Engineer: What does the binder cover on this target, the catalytic domain of a resolvase/invertase-type recombinase from Nocardia?

Analyst: Mostly loops, plus a helix end and parts of two strands. The patch mixes greasy residues at the start of the chain with many acidic ones and an arginine.

Engineer: These are the starting sequences. The binder is an antibody Fv, numbered sequentially along each chain.

Target: MTFLALGYLRTDVSRQQREWDEARIRSLARRLGYDLADTIACDADDPVQVQRLMETVHELDVEAVIVPTADHFDEHTVPAELIKVTDVITVAPEQTFARWSTGALPRHD

Starting heavy and light chains: VH: EVQLEESGPELVRPGTSVKISCKASGYKFTYLRIGWVKQRPGHGFEWIGDINPNDGDTTNNEKFRGKAILTADTSSSTAYMQLSSLTSEDSAVYFCARLGGSSPDFDYWGQGTSVTVSS VL: DIVLTQAAFSNPVTLGASASISCRSSKSLLHNRGRNLLYWYLQKPGQSPQLLIYQASKRFSGAPDRFSGSGSGTDFTLRISRVEAEDVGVYYCAQNLEDPLTFGGGTKLEIK

This is the structural model for those sequences.
């Protein structure tokens, strides 16, 4: 069985490195054993970047979002609201922000 | 709304091949795997395999090696299963179903394709 | 292969009462990410299976709230409160922890 991942980057952060960042995301997804559905690229003008990402995560039941660095989020920080609905994995440094940091399963649906 | 529509019933002779189609709509076809499941009366369900439509990667049940070949056509959003060298053991209803992303489960199913192998 | 065992018939139940359907796995279905990769499907007569419960206890979109799942590891239960005539069919558990994906033999819901 194979879990699904979704890539995410901001074009204003990647700039000229965009193709490299997309390649790093694909490479990490393959190494960790995910199917990579797509890499979502947002620009600085997108007013609801993370909210749109979360909608796709919900629609596809995505297991993990993979980003080049935390700099692709506001305040250079992986958003707490995103981690609530999916794992987030940074490529550099390689780090996993787990959805359930306590390890506890939900008591109910 | 997510829908999977399978091709119609097949009545075929032993030793021949059949190709079943599964047309997906209501989501981006390349994002999620399509699986295939066999159901015979009294034998329950058997997983045949699944395919990633984006790159054609397959995961196959060893029991069906050489029997079932899975393919996908992204331009038509259609997955296919070809069954070869048909015998009476292949008479069954075949379902396609979509695998969800973080709960690799069959969340939406086709209506089923009846295959009858008759001499 | 992981074997899932179900009784072929439920204990008969009257309309409006509760029913329970059991599934036992030959191997723990608890994934190292802390999820039980066990699923419940209903196949109504003449229809395709429909997903009711995923990850042992979570209701899939559109499943009535009278369906609930519980259990962990090797022993799992589907509970149907306030059974309705439309609940008639065969209930299958399935696992996707290991290839090959396997299904239980199914439990037919019987109404008195």
């Amino acid at each position: 069985m194979t879990f699904l991942a979704l890539g995410y980057l901001r074009t204003d952060v990647s700039r000229q490195q965009r193709e490299w960042d997309e390649a790093r995301i694909r490479s990490l997804a393959r190494r960790l054993g995910y199917d990579l559905a797509d890499t979502i690229a947002c620009d600085a003008d997108d007013p609801v970047q993370v909210q749109r990402l979360m909608e796709t995560v919900h629609e596809l039941d995505v297991e993990a979002v993979i980003v080049p660095t935390a700099d692709h989020f506001d305040e250079h920080t992986v958003p707490a609201e995103l981690i609530k609905v999916t794992d987030v994995i940074t490529v550099a440094p390689e780090q996993t922000f787990a959805r359930w940091s306590t390890g506890a399963l939900p008591r109910h649906d | 709304e997510v829908q999977l529509e399978e091709s119609g019933p097949e009545l075929v002779r032993p030793g021949t091949s059949v190709k079943i189609s599964c047309k997906a709509s209501g989501y981006k076809f390349t994002y999620l795997r399509i699986g295939w499941v066999k159901q015979r009366p009294g034998h329950g369900f058997e997983w045949i395999g699944d395919i990633n439509p984006n790159d054609g990667d397959t995961t196959n049940n060893e029991k069906f090696r050489g029997k079932a070949i899975l393919t996908a056509d992204t331009s038509s959003s259609t997955a296919y299963m070809q069954l070869s060298s048909l015998t009476s053991e292949d008479s069954a209803v075949y379902f396609c179903a979509r695998l969800g992303g973080s709960s690799p489960d069959f969340d939406y199913w086709g209506q089923g394709t009846s295959v009858t192998v008759s001499s | 292969d992981i074997v899932l065992t179900q009784a072929a018939f439920s204990n008969p139940v009257t309309l409006g009462a509760s029913a329970s359907i059991s599934c036992r796995s030959s191997k723990s279905l608890l994934h190292n990410r802390g999820r039980n990769l066990l699923y419940w499907y209903l196949q109504k007569p003449g229809q395709s299976p429909q997903l009711l419960i995923y990850q042992a206890s979570k209701r899939f979109s559109g499943a009535p709230d009278r369906f609930s799942g519980s259990g962990s590891g090797t022993d799992f239960t589907l509970r149907i409160s306030r059974v309705e005539a439309e609940d008639v069919g065969v209930y299958y558990c399935a696992q996707n922890l290991e290839d090959p994906l396997t299904f239980g033999g199914g439990t037919k819901l019987e109404i008195k």

Analyst: Both the structures and the binding effects here are computed; however plausible, none has been measured.

Engineer: Start with light-chain R33Y, in CDR-L1. Keep or toss, binding-wise?

Analyst: Keep; predicted binding improves by a large margin, and Y33 joins the parent sequence. R33 forms salt bridges with target E63 and D87, H-bonds to Y34, and packs on F3 and E63. Y33 instead H-bonds to D87 and packs on D87, A98 and R99. Probably an aromatic ring suits the ground beside target R99 better than a second positive charge does. Heavy-chain N52 also gains an H-bond to D35.

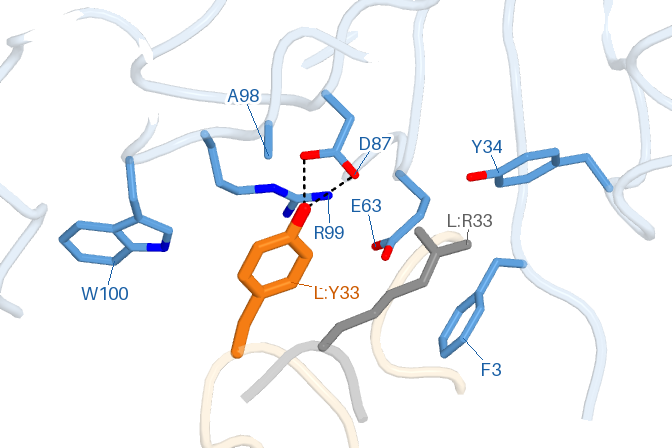
Close-up of light-chain R33Y (old gray, new orange) with target F3, Y34, E63, D87, A98, R99 and W100 in blue. Here and below, any dashes link polar atoms that lie close in one sampled model; the text goes by what most predictions agree on, which may be fewer bonds.

Engineer: Next, heavy-chain G101R + S102M + S103T, all in CDR-H3. Is this something I'd regret ordering, binding-wise?

Analyst: Probably; predicted binding gets far worse, so the parent sequence stays. In the parent sequence, G101 pairs backbone to backbone with target L4 and L60. S102 does so with D61, also using its side chain there, while S103 makes only slight contact. The variant has no reliable modelled pose, so its contacts can't explain the loss. Bulk in place of glycine and serine may crowd this close backbone pairing, but the edits aren't separated.

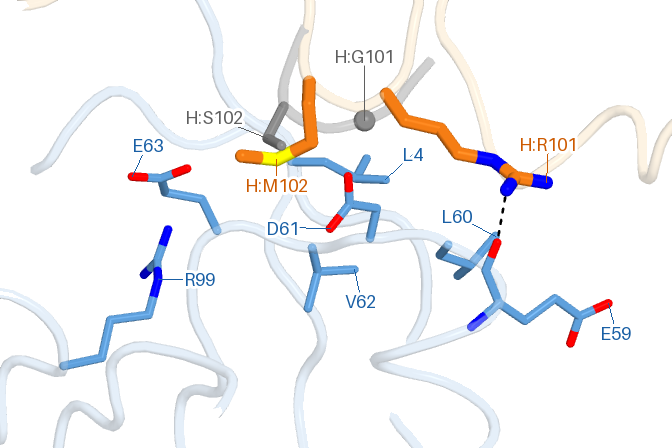
Close-up of heavy-chain G101R and S102M with target L4, E59, L60, D61, V62, E63 and R99.

Engineer: Now heavy-chain P104R + F106Y, in CDR-H3, with light-chain L37F, in CDR-L1. Is the variant predicted to strengthen or weaken binding to the target?

Analyst: Predicted to strengthen it, and all three edits carry forward. P104 packs on target F3; R104 packs on M1 and F3, and its side chain H-bonds to the backbone of T2. L37 only grazes M1 and F3, whereas F37 packs on both. Residue 106 has no steady contact either way. Heavy-chain S103 gains an H-bond to D61, while G101 loses its backbone pairing with L4. The larger side chains plausibly cover the greasy start of the target better, though credit can't be divided.

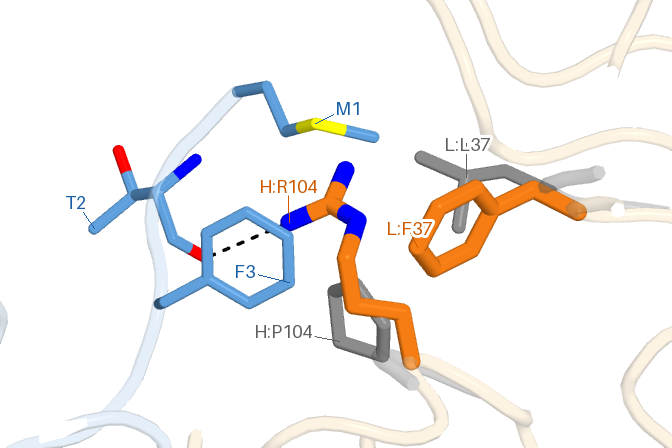
Close-up of heavy-chain P104R and light-chain L37F with target M1, T2 and F3.

Engineer: Heavy-chain R33P + S103R, in CDR-H1 and CDR-H3, plus light-chain Y33T: keep or toss, binding-wise?

Analyst: Toss; predicted binding worsens greatly, and the parent sequence is unchanged. Before the edits, heavy-chain R33 forms a salt bridge with target D35, S103 H-bonds to D61, and light-chain Y33 holds D87 and packs on R99. No trustworthy pose comes out for the variant. Proline can't replace arginine's charge, which may contribute, but the three edits arrive together.

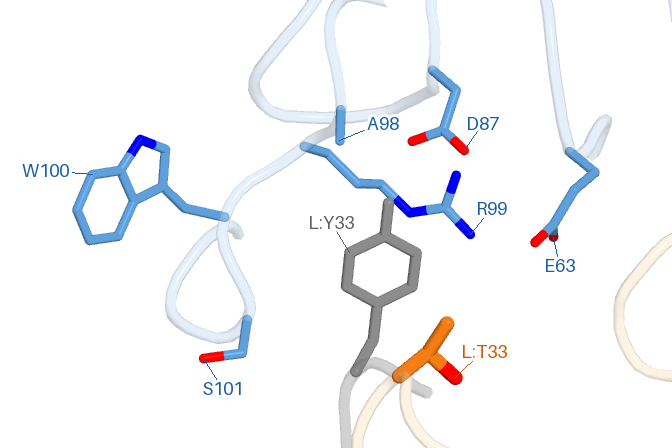
Close-up of light-chain Y33T, the variant laid onto the earlier design's pose, with target E63, D87, A98, R99, W100 and S101.

Engineer: What about heavy-chain L32M, in CDR-H1, with light-chain K58Y + S61E, in CDR-L2? Is it something I'd regret ordering, binding-wise?

Analyst: Not really; predicted binding is about unchanged, and the parent sequence stays without these edits. L32 only brushes target L4, while M32 packs on L60. K58 and S61 have no steady contact; Y58 packs on G103 and A104 and H-bonds to the backbone of A104, and E61 packs on D109. Yet heavy-chain S102 loses its side-chain H-bond to the backbone of D61. Placing acidic E61 against acidic D109 may offset some of the new contact.

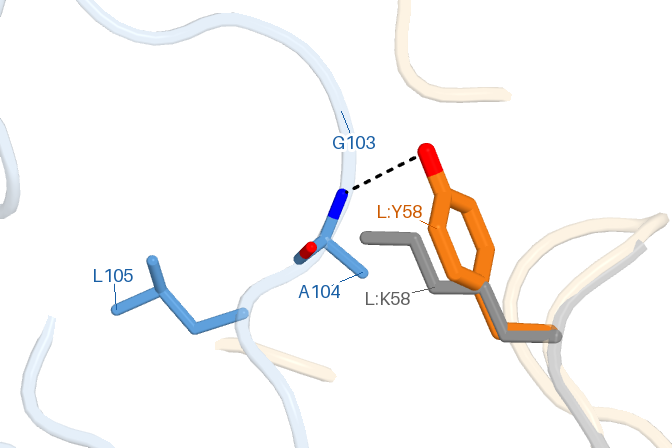
Close-up of light-chain K58Y with target G103, A104 and L105.

Engineer: Heavy-chain R104M with light-chain H31N + Y33K, the latter two in CDR-L1. Is the variant predicted to strengthen or weaken binding to the target?

Analyst: Predicted to weaken it, by a lot; the parent sequence holds. M104 still packs on target M1 and F3 but loses R104's H-bond to the backbone of T2. H31's slight touch on M1 disappears. K33 forms salt bridges with E63 and D87, but gives up Y33's packing on D87 and R99. Those salt bridges evidently don't rescue the combination, perhaps because lysine has no aromatic ring.

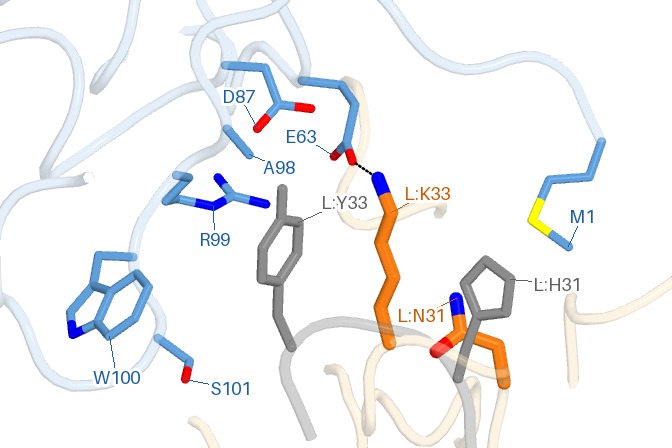
Close-up of light-chain Y33K and H31N with target M1, E63, D87, A98, R99, W100 and S101.

Engineer: Heavy-chain Y31W + N54Y + R104K, one edit in each heavy-chain CDR. Keep or toss, binding-wise?

Analyst: Toss; predicted binding worsens, plainly though not drastically, and the parent sequence remains. Y31 packs on target A37, D38 and L60 and H-bonds to D38. W31 keeps that H-bond and reaches T56 and E59 too. N54 barely meets L36, while Y54 packs on it and on R26. K104 swaps its old contacts for salt bridges with D61 and E63 and an H-bond to the backbone of D61. The whole pose shifts, however, and S102 loses its contacts with D61. The bulkier rings may cause that shift.

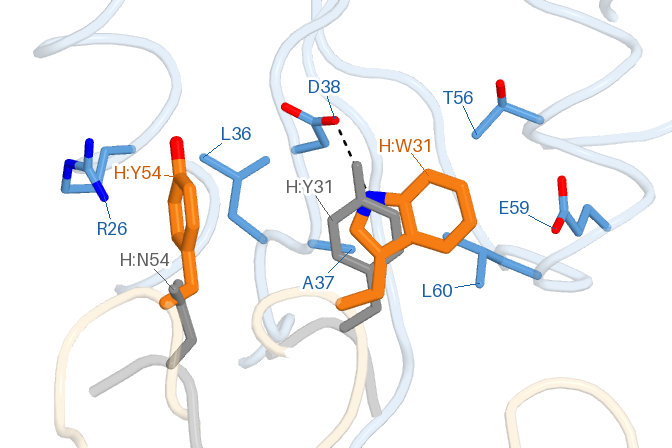
Close-up of heavy-chain Y31W and N54Y with target R26, L36, A37, D38, T56, E59 and L60.

Engineer: Heavy-chain Y31A + R104V with light-chain S61T. Would I regret ordering it, binding-wise?

Analyst: Probably; predicted binding gets far worse, and nothing carries forward. The parent sequence has Y31 on target A37, D38 and L60, and R104 on M1, F3 and the backbone of T2; light-chain S61 has no steady contact. The variant gives no dependable pose. Alanine has neither tyrosine's ring nor its hydroxyl, a likely part of the cost, though R104V could matter as well.

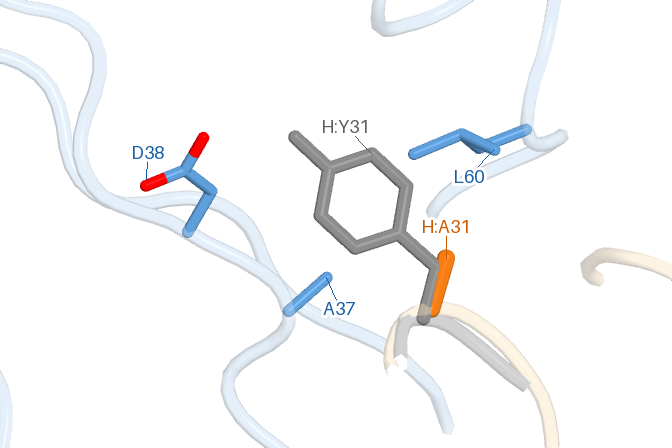
Close-up of heavy-chain Y31A, the variant laid onto the earlier design's pose, with target A37, D38 and L60.

Engineer: Heavy-chain D105G, in CDR-H3, with light-chain N96S + L97I, in CDR-L3. Is the variant predicted to strengthen or weaken binding to the target?

Analyst: Predicted to strengthen it, so all three edits enter the parent sequence. Their own contacts explain little: residue 105 has no steady contact before or after, residue 96 barely meets target M1 in both forms, and I97 touches M1 less than L97 does. The pose shifts around them. S102 now packs on F3 and its side chain H-bonds to the backbone of L4, while R104 leaves M1 and F3 and H-bonds to the backbone of H58. Losing D105's negative charge near an acidic surface may help.

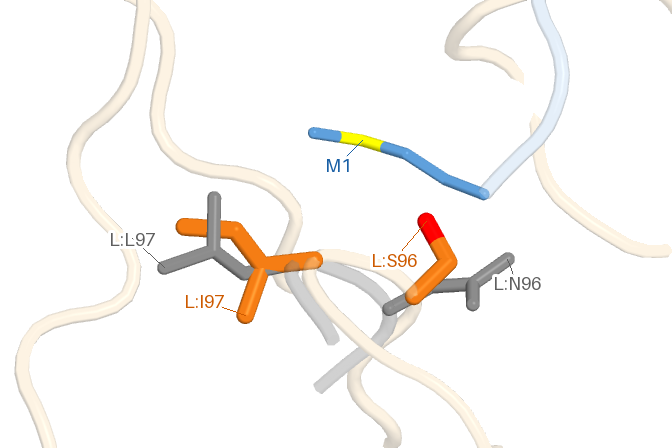
Close-up of light-chain N96S and L97I with target M1.

Engineer: Heavy-chain Y31R + R104G with light-chain G34F, in CDR-L1: keep or toss, binding-wise?

Analyst: Toss; predicted binding worsens greatly, and the parent sequence stays. Y31 still packs on target A37, D38 and L60 there, with its H-bond to D38. R104 now H-bonds to the backbones of H58 and E59 and packs on D61; G34 has no steady contact. The variant's pose is too uncertain to read. Glycine can't supply R104's side-chain contacts, which may be one factor among three edits.

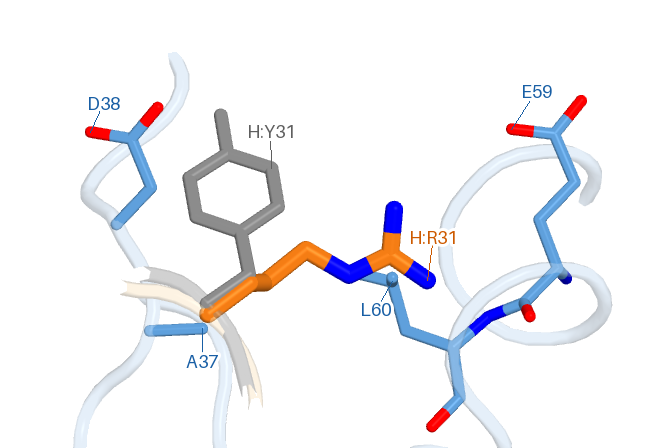
Close-up of heavy-chain Y31R, the variant laid onto the earlier design's pose, with target A37, D38, E59 and L60.

Engineer: A single edit: light-chain D99S, in CDR-L3. Is it something I'd regret ordering, binding-wise?

Analyst: Probably; predicted binding gets far worse, and D99 stays in the parent sequence. D99 barely touches target M1, and S99 doesn't touch the target steadily at all. Heavy-chain S102 moves from F3 and the backbones of L4 and D61 to the side chains of D61 and E63. The edit alone accounts for the predicted loss, but such small contact changes don't really explain its size.

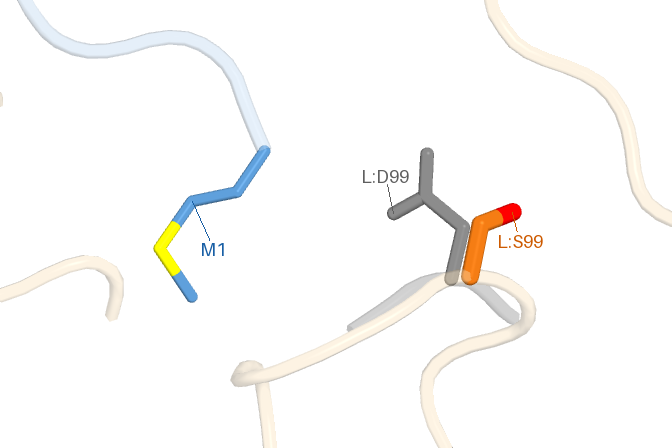
Close-up of light-chain D99S with target M1.

Engineer: Heavy-chain S102G, in CDR-H3, with light-chain Y33K + F37L, in CDR-L1. Is the variant predicted to strengthen or weaken binding to the target?

Analyst: Predicted to weaken it severely; the parent sequence is kept. G102 retains backbone pairing with target D61 but loses the serine side chain's H-bonds to the backbones of L4 and D61. K33 packs only on F3, leaving D87 and R99, and L37 merely grazes F3 where F37 packs on M1 and F3. The pose shifts, and Y31 loses its H-bond to D38. Swapping two aromatic rings for aliphatic chains plausibly hurts, but no single edit can be blamed.

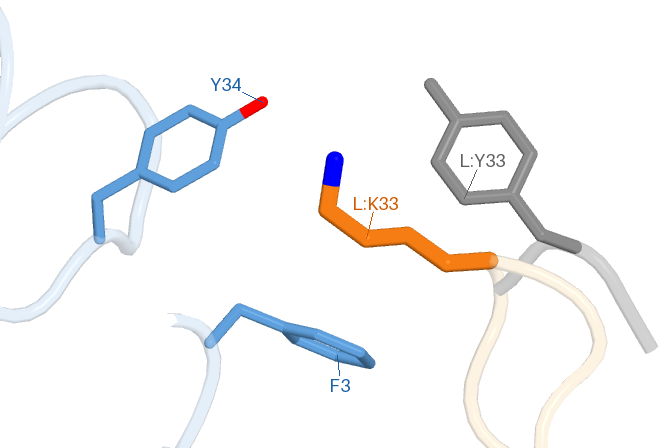
Close-up of light-chain Y33K, the old binder laid onto the new pose, with target F3 and Y34.

Engineer: Heavy-chain S102G + R104F with light-chain I97P. Keep or toss, binding-wise?

Analyst: Toss; predicted binding worsens by a large margin, with no change to the parent sequence. G102 again keeps backbone contacts with target D61 but not the serine side chain's. F104 still packs on D61, and its backbone still H-bonds there, but R104's side-chain H-bonds to the backbones of H58 and E59 are gone. Residue 97 barely meets M1 either way. Phenylalanine's side chain can't H-bond, a probable contributor.

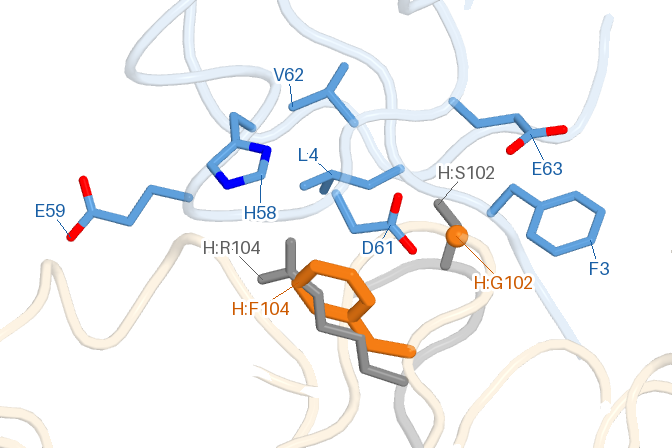
Close-up of heavy-chain S102G and R104F with target F3, L4, H58, E59, D61, V62 and E63.

Engineer: Heavy-chain G100K, in CDR-H3, with light-chain Y33N + F37L. Would I regret ordering it, binding-wise?

Analyst: Probably; predicted binding gets far worse, and the parent sequence stands. K100, like G100, makes only slight contact. N33 just brushes target F3 and E63, having lost D87 and R99, and L37 touches M1 weakly. R104 also loses its H-bonds to the backbones of H58 and E59. The lost aromatic packing is a reasonable suspect, but the edits aren't separated.

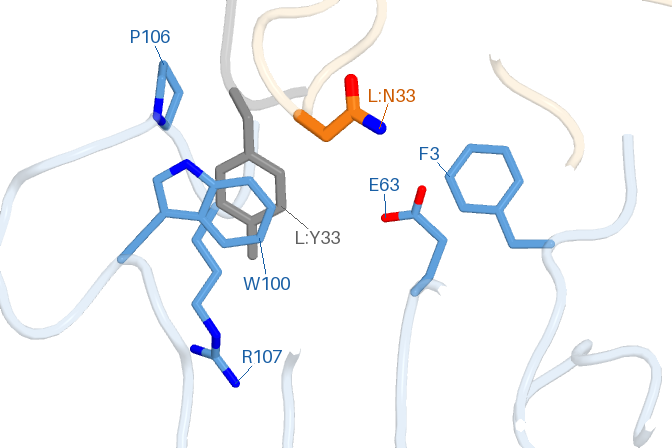
Close-up of light-chain Y33N, the old binder laid onto the new pose, with target F3, E63, W100, P106 and R107.

Engineer: Heavy-chain K28R, in CDR-H1, with light-chain H31F + G34D, in CDR-L1. Is the variant predicted to strengthen or weaken binding to the target?

Analyst: Predicted to weaken it, heavily; none of these edits is adopted. K28's slight touch on target D38 vanishes in R28. F31 does pack on F3, which H31 only grazes, and residue 34 has no steady contact in either form. But the pose shifts, and S102 loses its packing on F3 and its H-bond to the backbone of L4. Added aromatic contact evidently doesn't compensate; which edit drives the shift is unclear.

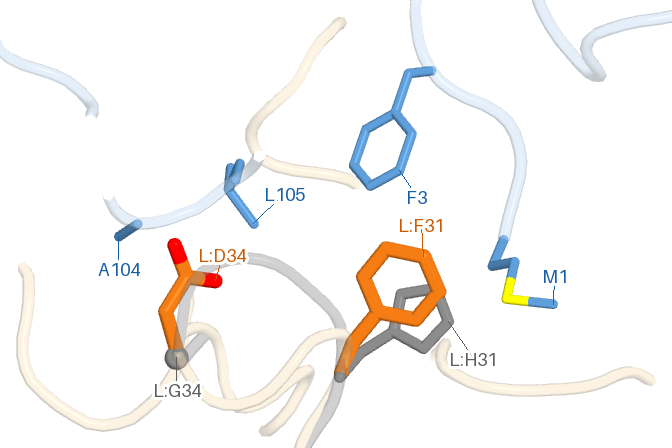
Close-up of light-chain H31F and G34D, the old binder laid onto the new pose, with target M1, F3, A104 and L105.

Engineer: Heavy-chain Y31F, alone. Keep or toss, binding-wise?

Analyst: Toss; predicted binding worsens greatly, and Y31 stays. F31 packs on target A37, D38 and L60 just as Y31 does. What disappears is the H-bond to D38, so the tyrosine's hydroxyl probably matters as much as its ring.

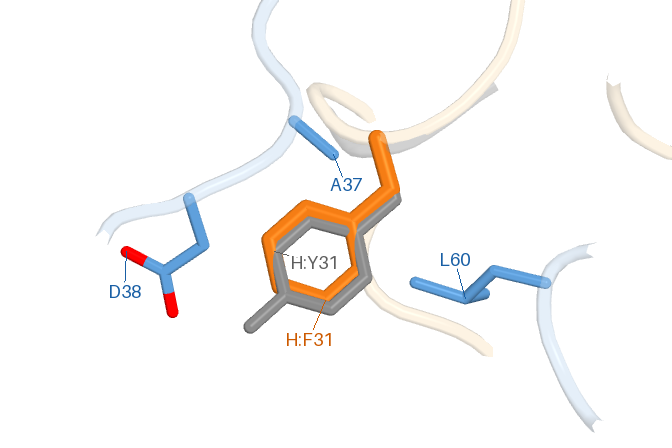
Close-up of heavy-chain Y31F with target A37, D38 and L60.

Engineer: Which design stands at the end?

Analyst: The one carrying light-chain R33Y, L37F, N96S and L97I with heavy-chain P104R, D105G and F106Y. It is predicted to bind far better than the start.

Final heavy and light chains: VH: EVQLEESGPELVRPGTSVKISCKASGYKFTYLRIGWVKQRPGHGFEWIGDINPNDGDTTNNEKFRGKAILTADTSSSTAYMQLSSLTSEDSAVYFCARLGGSSRGYDYWGQGTSVTVSS VL: DIVLTQAAFSNPVTLGASASISCRSSKSLLHNYGRNFLYWYLQKPGQSPQLLIYQASKRFSGAPDRFSGSGSGTDFTLRISRVEAEDVGVYYCAQSIEDPLTFGGGTKLEIK

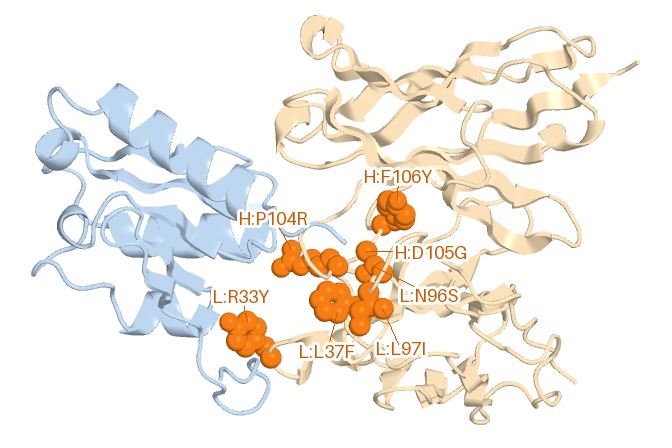
The whole final complex, target pale blue and binder pale orange, with side chains that differ from the start as orange spheres.

Engineer: So what does this target want from a binder?

Analyst: The predictions favor a tyrosine at heavy-chain 31, with both ring and hydroxyl, against target A37, D38 and L60; removing the hydroxyl alone is costly. They favor another tyrosine at light-chain 33, beside D87 and R99. Arginine there is clearly poorer, and threonine, lysine and asparagine appear only in losing combinations.

Less firmly, because edits came together, they favor arginine at heavy-chain 104, reaching target backbone, and phenylalanine at light-chain 37, over M1 and F3. Small residues seem to suit heavy-chain 101 to 103, where the loop meets L4, L60 and D61; serine at 102 also offers side-chain H-bonds that glycine can't. Heavy-chain R33 and light-chain R35 pair with acidic D35 and E63, though R33 is tested only in company and R35 not at all.

Avoid trading light-chain D99 for serine, even though its contact looks minor. And don't assume that a new salt bridge or more packing means better binding: several variants gain such contacts and are still predicted to lose.